Interviewer: One residue stands out on this target: a proline in the loop that follows a helix, with acidic side chains close by. The target is the large ribosomal subunit protein bL12 from Wigglesworthia glossinidia brevipalpis, part of the ribosomal stalk that helps recruit translation factors. The binder is an antibody Fv, numbered sequentially along each chain.

Target sequence: MSINKQQILDAVSEMSVLEISELVSMMEKKFGVSSINNNNINVNKVDESVEEKSEFDVLLLEIGKNKISVIKSVRSALSLGLKESKDLIESELPITLKTGLNKKDAESLKKEIETSGARIELK

Starting antibody, heavy-chain then light-chain: VH: EVQLVESGGGLVQPGGSLRLSCVASGFTFSDYNMNWVRQAPGKGLEWLSYISGDGSYKYYADSVKGRFTISRDNAKNSMYLQMNSLRAEDTAVYYCVRRGRPPSGGSSPKLQVSWGQGTLVTVSS VL: DIVMTQSPLSLPVTPGEPASISCRSSQSFSENQIIRIDWYLQKPGQSPQLLIYLVSKRASGVPDRFSGSGSGTDFTLKISRVEAEDVGVYYCMQSNPGRTFGQGTRLEIK

Folding the sequences together gives this model.
Amino acid sequence: MSINKQQILDAVSEMSVLEISELVSMMEKKFGVSSINNNNINVNKVDESVEEKSEFDVLLLEIGKNKISVIKSVRSALSLGLKESKDLIESELPITLKTGLNKKDAESLKKEIETSGARIELK
Amino acid sequence: EVQLVESGGGLVQPGGSLRLSCVASGFTFSDYNMNWVRQAPGKGLEWLSYISGDGSYKYYADSVKGRFTISRDNAKNSMYLQMNSLRAEDTAVYYCVRRGRPPSGGSSPKLQVSWGQGTLVTVSS
Amino acid sequence: DIVMTQSPLSLPVTPGEPASISCRSSQSFSENQIIRIDWYLQKPGQSPQLLIYLVSKRASGVPDRFSGSGSGTDFTLKISRVEAEDVGVYYCMQSNPGRTFGQGTRLEIK
């Protein structure tokens, strides 16, 4: 007997979170694959990252035309001393400023530092 | 005692492909951006590509963009250069290069640059 | 990519005398920026070695007879007193952003 994709979707949509978790575990065993990427997704937090990364790294790619402004922004955003901030921006580009931030915090940090003229990329 | 050991060079026909490897030791590999540089016989240095410590950011020189792909596997302390659509002008010694400052909290660390011995790639009919 | 142009391409020098190598960039860099200019020496049969970074900072183990300077489009490596061990090809390199070498200057003892 064949079951189409819609019938499977309907059946799964009636399941509890626990039942879905058990089904995923059974599928892993049956197909010999790991759902490690799915384990990074909280099922109860469906609203923001069903198809997207939930953690971002903030990379400084370019300092721009005004190093003093960048030093001030990095110092404030990362709570660093003046010497540490200067040493950081003189490092080999790209520079990882923060890792593992949620989207909102990563975008906020990017915005704060880019006002100085630097270029930030979220990865 | 930083060591960088390239491999995978050899003779290949125009239009062919090769994959170069670089195995690193003597430092925390994932802390450093890594680079590929080449030098054609009797010619100057050409910086080709670099990859960030976590592998998330990659940069390519215009001369190889679209044909070469840099990657790394931090669990194996290894960096790779996949070279496709090879041309005679790609004949060169290819160097694995670590360019960076040691992670440090107190001192103003100096830039350090370490080069492998190079691996020869010859593209010829 | 930013082009780096070196002059002279060949530099014969009498031992004990000063030497100067010029590197000009296709893009201007101001003092308000972090200026990332390196100088490398490739001795015969060897891999290149770093001499100078960030325009004027000497790498570890580099003698103080080597110095770097410059801004805008013009950068200079100076050797105050050339020694026989200084023979080789000198390269400037920029990394703002990307990475581009000059074509090299061959220093020889005459």

How does the starting antibody meet that proline?

Designer: It is the target's P94. Heavy-chain N33 hydrogen-bonds to its backbone, while heavy-chain Y50 and Y57 pack against it. The light-chain sits by the helix end at E90 and the strand-edge residues I63 to K67. Structures and verdicts alike are computed here; no affinity has been measured.

Interviewer: The first step joins heavy-chain S52N in CDR-H2 to light-chain I34V in CDR-L1. Does the pair leave the target bound more firmly than the starting design does?

Designer: Yes, more firmly, according to the prediction, so both swaps enter the template. Light-chain I34 packs on the target's I63, K67 and I89. V34 keeps all three and adds E90, probably because a smaller greasy side chain still suits this largely hydrophobic patch. Heavy-chain position 52 makes only slight contact with L59 and P94 either way. The swaps come together, so neither can claim the gain.

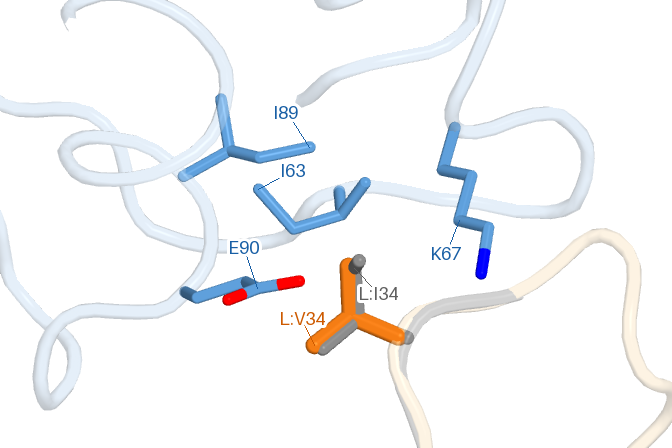
Light-chain I34V near target residues I63, K67, I89 and E90, with the old side chain in gray, the new one in orange and the target in blue. Here and below, any dashes link polar atoms that lie close in one sampled model; the discussion ignores those that don't recur across predictions.

Interviewer: Next, heavy-chain S108N in CDR-H3 + light-chain R36Q in CDR-L1. Does that damage binding?

Designer: It does, and the predicted loss is large; the template stays. R36 hydrogen-bonds to the backbone of the target's I89, E90 and S91 and packs on L93. Q36 keeps the bonds to E90 and S91 but loses I89 and L93, plausibly because it is shorter and uncharged. S108 also gives up a hydrogen bond to K83, with N108 only grazing K83 and D87. The blame can't be divided between them.

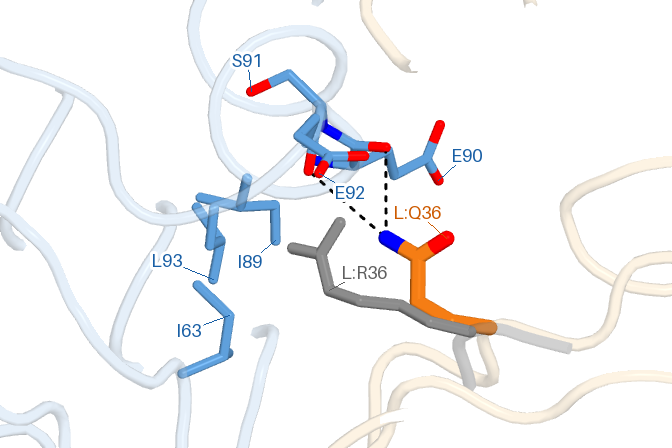
Light-chain R36Q near target residues I89, E90, S91 and L93.

Interviewer: Light-chain L54R, in CDR-L2, puts a positive charge beside the target's E90. Could it give the binder a tighter hold?

Designer: No, a looser hold is predicted, and the template is unchanged. L54 packs on E90, and R54 does too, while adding a salt bridge. But light-chain K57 loses its own salt bridge with E90, and heavy-chain R101 no longer packs there. The likely reading is that E90 already has enough positive partners, so the new charge displaces more than it adds.

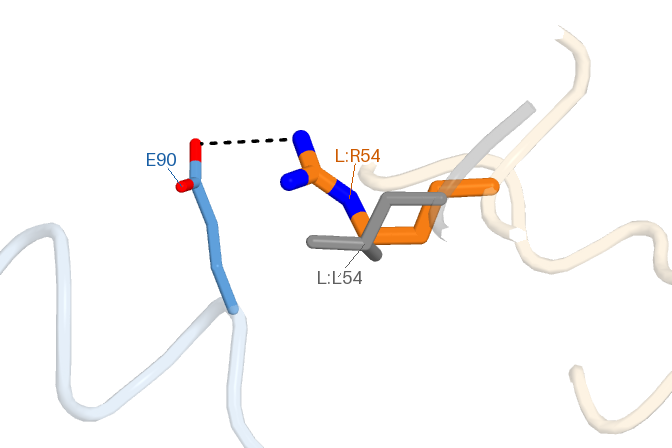
Light-chain L54R beside target residue E90.

Interviewer: Now two CDR-H2 swaps, heavy-chain N52L + Y57H. If the binder carried them, would its binding get stronger?

Designer: No, the model expects it to weaken, so the template holds. L52 does pack on the target's L59 and P94, where N52 had little contact. Y57, though, packs on L59, L61 and E121, and H57 keeps only L59. Histidine is smaller and more polar than tyrosine, which may explain the lost contacts, but the pair is scored as one.

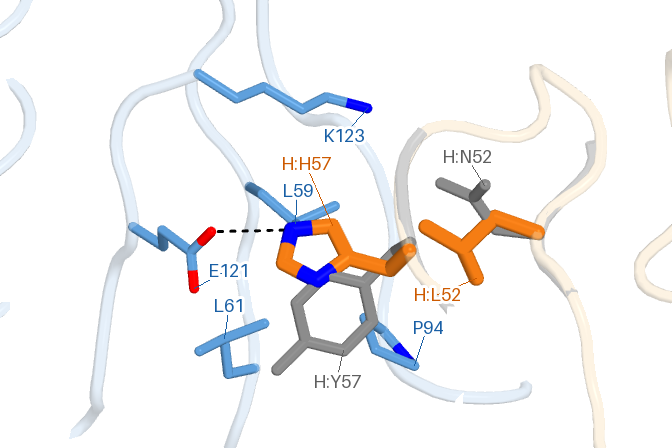
Heavy-chain N52L + Y57H near target residues L59, L61, P94 and E121, with the old binder laid onto the new pose.

Interviewer: Is heavy-chain Y50W in CDR-H2 + light-chain R99Y in CDR-L3 bad news for binding?

Designer: Yes, bad news by the prediction, and the template stays put. W50 keeps the packing on P94 and extends it to the target's L93. On the light-chain, R99 has a salt bridge with E92 and a hydrogen bond to the backbone of L93; Y99 has only a hydrogen bond to E92. Losing a positive charge beside an acidic residue is a reasonable suspect, though the two swaps aren't separated.

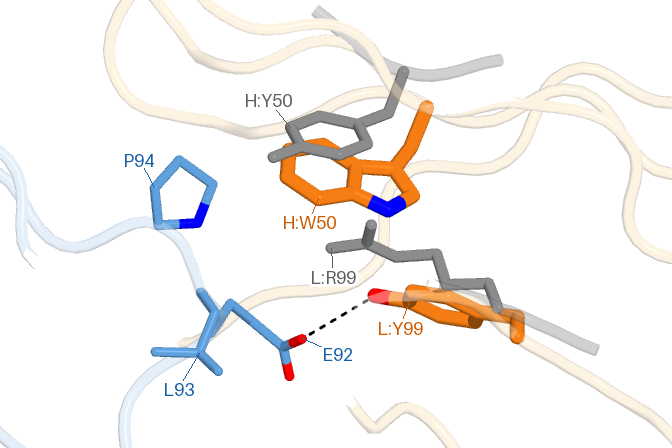
Heavy-chain Y50W + light-chain R99Y near target residues E92, L93 and P94.

Interviewer: Can heavy-chain Y59T in CDR-H2 + R101Y in CDR-H3 be ordered without worrying about losing binding?

Designer: No, binding likely drops, and by a wide margin; the template remains. Y59 has no steady contact with the target to lose. R101 packs on the target's E90 and S91 and forms a salt bridge with E90, which an uncharged tyrosine can't replace. That is the likelier cause, but the model doesn't settle on a pose for either new side chain, so the contacts can't confirm it.

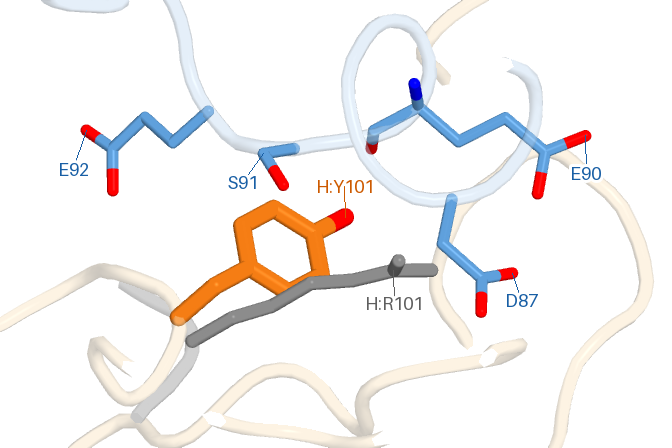
Heavy-chain R101Y near target residues E90 and S91, with the variant laid onto the earlier design's pose.

Interviewer: Light-chain Q33G, in CDR-L1, strips a side chain away. Does it leave the target bound more firmly than the template does?

Designer: No, less firmly, the model says, and the template carries on. Q33 packs on the target's K65. G33 has a backbone-to-backbone hydrogen bond with K65 instead, and light-chain S30 moves into contact with K65 as well. Meanwhile V34 loses its packing on I89. Perhaps the new polar contacts don't repay the lost side-chain packing.

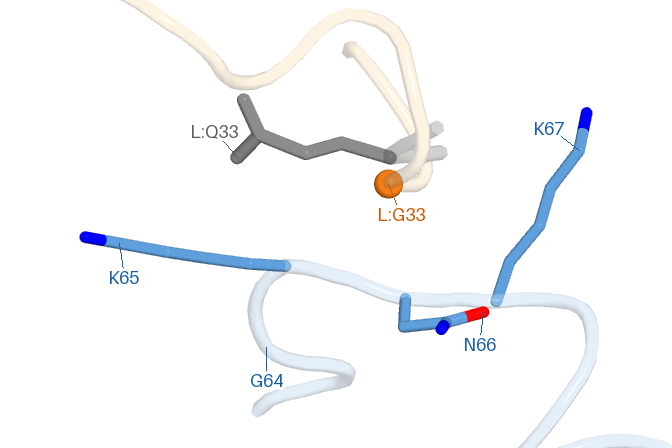
Light-chain Q33G near target residues K65 and K67.

Interviewer: Heavy-chain Y57V in CDR-H2 + light-chain Q33Y in CDR-L1: does this pair damage binding?

Designer: It does, heavily, in the prediction, so the template is kept. Y57 packs on the target's L59, L61 and E121, and Q33 on K65. Valine is hydrophobic but has no ring, so it probably covers less of that surface. Neither replacement is placed with confidence, and the effects of the two can't be told apart.

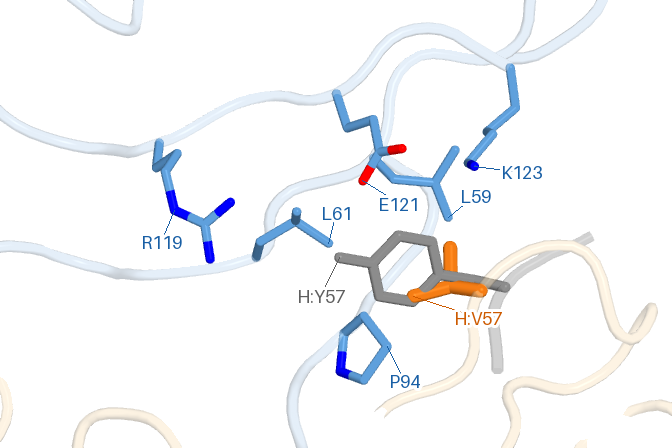
Heavy-chain Y57V near target residues L59, L61 and E121.

Interviewer: Could heavy-chain R101G in CDR-H3 + light-chain R36H in CDR-L1 give a tighter hold?

Designer: No, the computed hold is looser, and the template doesn't change. G101 has no steady contact with the target, so the salt bridge with E90 is gone. H36 only grazes E90 and S91, where R36 bonds to the backbone of I89, E90 and S91 and packs on L93. Two arginines leave together, and the likely cost is their reach and charge, in unknown shares.

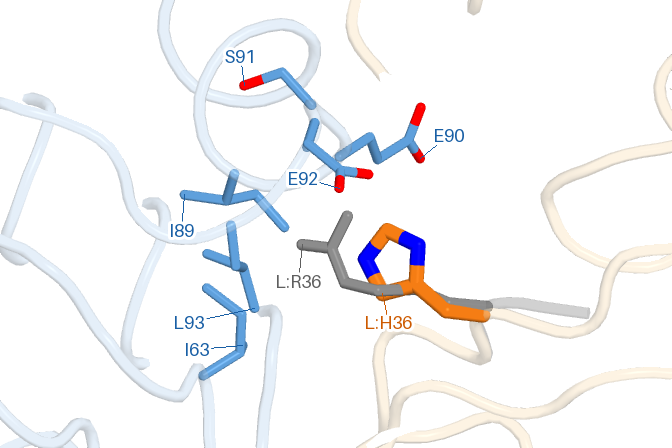
Light-chain R36H near target residues I89, E90, S91 and L93.

Interviewer: Heavy-chain Y57F, in CDR-H2, removes just a hydroxyl. Would binding get stronger?

Designer: It should stay about the same, so the template isn't replaced. F57 packs on the target's L59, L61 and E121 as Y57 does, and touches P94 too. This swap stands alone, so it suggests that the ring matters here and the hydroxyl is dispensable.

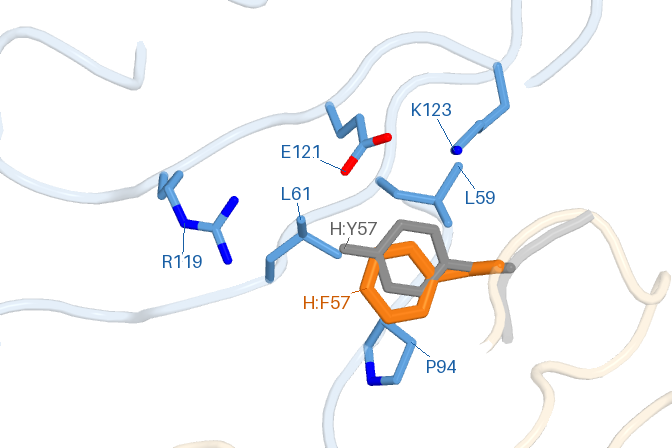
Heavy-chain Y57F near target residues L59, L61, P94 and E121.

Interviewer: Is light-chain V34T in CDR-L1 bad news? Threonine is about valine's size.

Designer: Yes, very bad news as modelled, and V34 stays in the template. V34 packs on the target's I63, K67, I89 and E90. Threonine puts a polar hydroxyl into that mostly greasy setting, the probable problem given the similar size. The model finds no reliable position for T34.

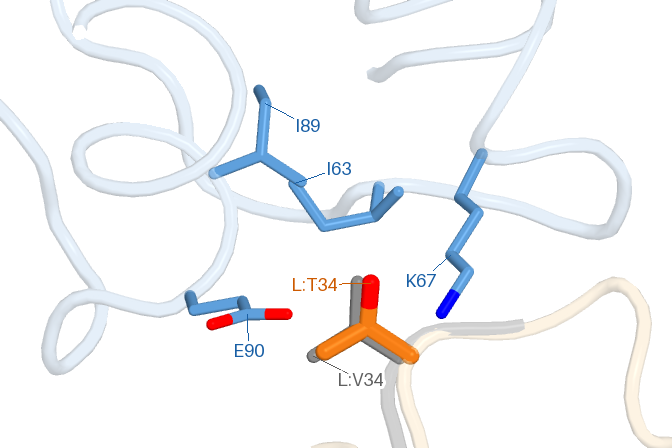
Light-chain V34T near target residues I63, K67, I89 and E90.

Interviewer: Can heavy-chain D54S, in CDR-H2, be ordered without fear of losing binding?

Designer: Yes, binding should improve, and S54 joins the template. D54 sits close to the target's D57, negative facing negative. S54 barely meets D57, so the gain most likely comes from removing repulsion rather than from any new contact. No other swap shares the credit.

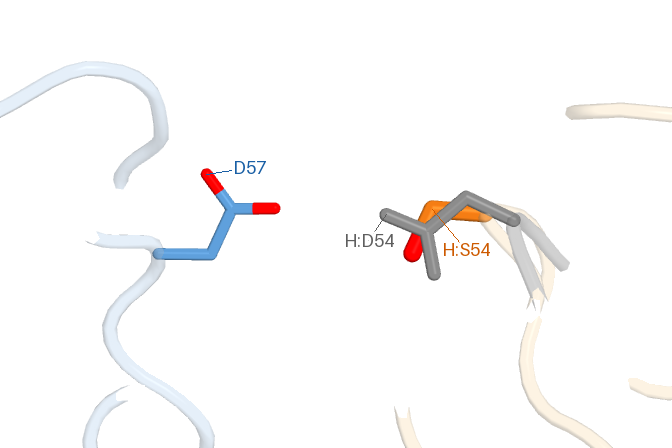
Heavy-chain D54S near target residue D57.

Interviewer: With S54 in place, do heavy-chain Y50I + Y57N, both in CDR-H2, leave the target bound more firmly?

Designer: No, less firmly by the prediction; the template with S54 stands. Y50 packs on P94, whereas I50 only brushes E92, L93 and P94. N57 keeps L59 and gains a hydrogen bond to E121, but loses L61. Heavy-chain S56 also picks up a backbone hydrogen bond to K123. Two aromatic rings are lost at once, which may outweigh those polar gains.

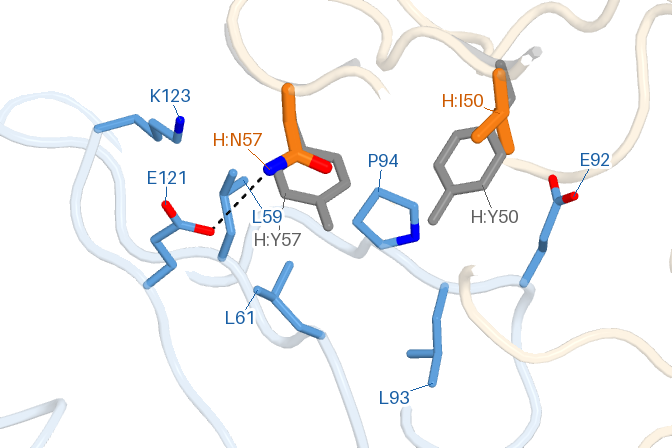
Heavy-chain Y50I + Y57N near target residues L59, L61, P94 and E121.

Interviewer: Light-chain L54D, in CDR-L2: does it damage binding?

Designer: It does, badly, in the model's view, and L54 is retained. L54 packs on the target's E90. Aspartate would bring a negative charge towards a negative residue, so repulsion is the natural inference, though D54 has no dependable pose.

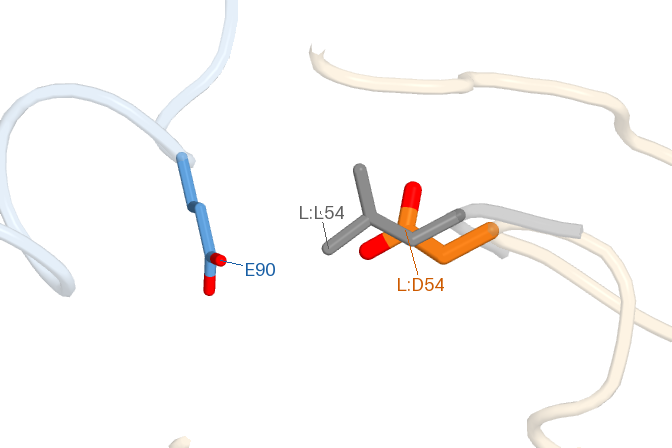
Light-chain L54D beside target residue E90.

Interviewer: Could heavy-chain S56Y in CDR-H2 + light-chain R36A in CDR-L1 tighten the hold?

Designer: No, a far looser hold is predicted, and the template survives. S56 packs on the target's K123. R36 bonds to the backbone of I89, E90 and S91 and packs on L93, none of which alanine's short side chain is likely to manage. Both new residues are placed without confidence, and S56Y may share the blame.

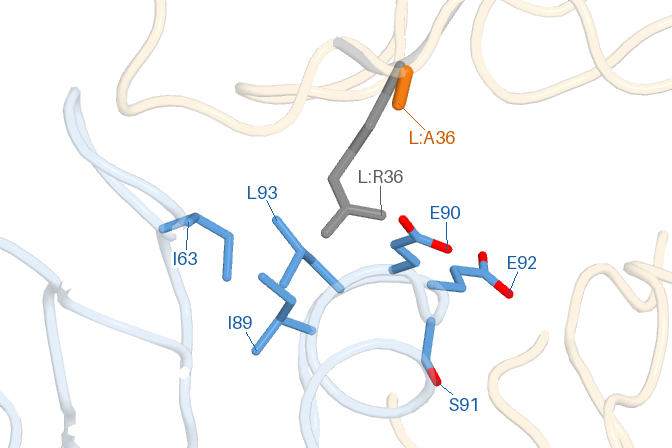
Light-chain R36A near target residues I89, E90, S91 and L93, with the variant laid onto the earlier design's pose.

Interviewer: Light-chain P97Y + R99Y, both in CDR-L3. Would binding get stronger?

Designer: It would stay about the same, as computed, so the template is left alone. Y97 lightly touches the target's E62 and K65, where P97 touches only E62. Y99 barely reaches L93 and loses R99's salt bridge with E92. Heavy-chain S108 gains a hydrogen bond to D87, while R101 stops packing on E90. The contacts don't clearly explain the tie.

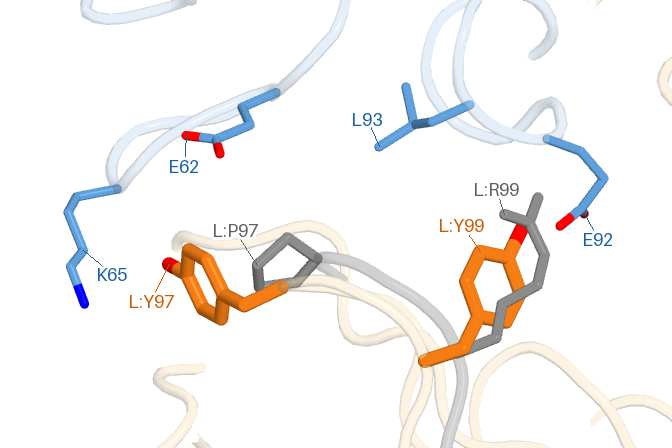
Light-chain P97Y + R99Y near target residues E62, K65, E92 and L93.

Interviewer: Which design comes out best overall?

Designer: The template from the D54S step: heavy-chain S52N + D54S with light-chain I34V. It is predicted to bind far better than the starting antibody, with moderate confidence in the modelled interface.

Best design, heavy-chain then light-chain: VH: EVQLVESGGGLVQPGGSLRLSCVASGFTFSDYNMNWVRQAPGKGLEWLSYINGSGSYKYYADSVKGRFTISRDNAKNSMYLQMNSLRAEDTAVYYCVRRGRPPSGGSSPKLQVSWGQGTLVTVSS VL: DIVMTQSPLSLPVTPGEPASISCRSSQSFSENQVIRIDWYLQKPGQSPQLLIYLVSKRASGVPDRFSGSGSGTDFTLKISRVEAEDVGVYYCMQSNPGRTFGQGTRLEIK

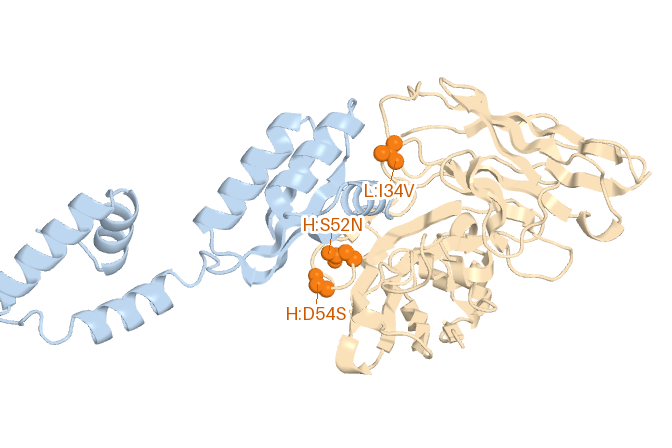
The whole final complex, target in pale blue and binder in pale orange, with the side chains that differ from the start as orange spheres.

Interviewer: What does this target want from a binder?

Designer: The predictions favor a compact hydrophobic residue at light-chain 34, against I63 and I89: valine serves, threonine fails. Light-chain 54 wants to stay leucine beside E90, since arginine is worse and aspartate much worse. Heavy-chain 57 wants a hydrophobic aromatic over L59 and L61; phenylalanine matches tyrosine, while histidine, valine and asparagine all sit in losing pairs.

Light-chain R36 and heavy-chain R101 look like keepers around E90. Every replacement tried there loses, though always alongside another swap. Heavy-chain Y50 has the same kind of paired support for staying against P94. Light-chain Q33 is better kept than cut to glycine.

Light-chain R99 is less certain: tyrosine there appears in one losing pair and one tie. The clearest thing to avoid is negative charge facing the target's acidic residues, D57 from heavy-chain 54 and E90 from light-chain 54. Extra positive charge isn't automatically useful either, as L54R shows.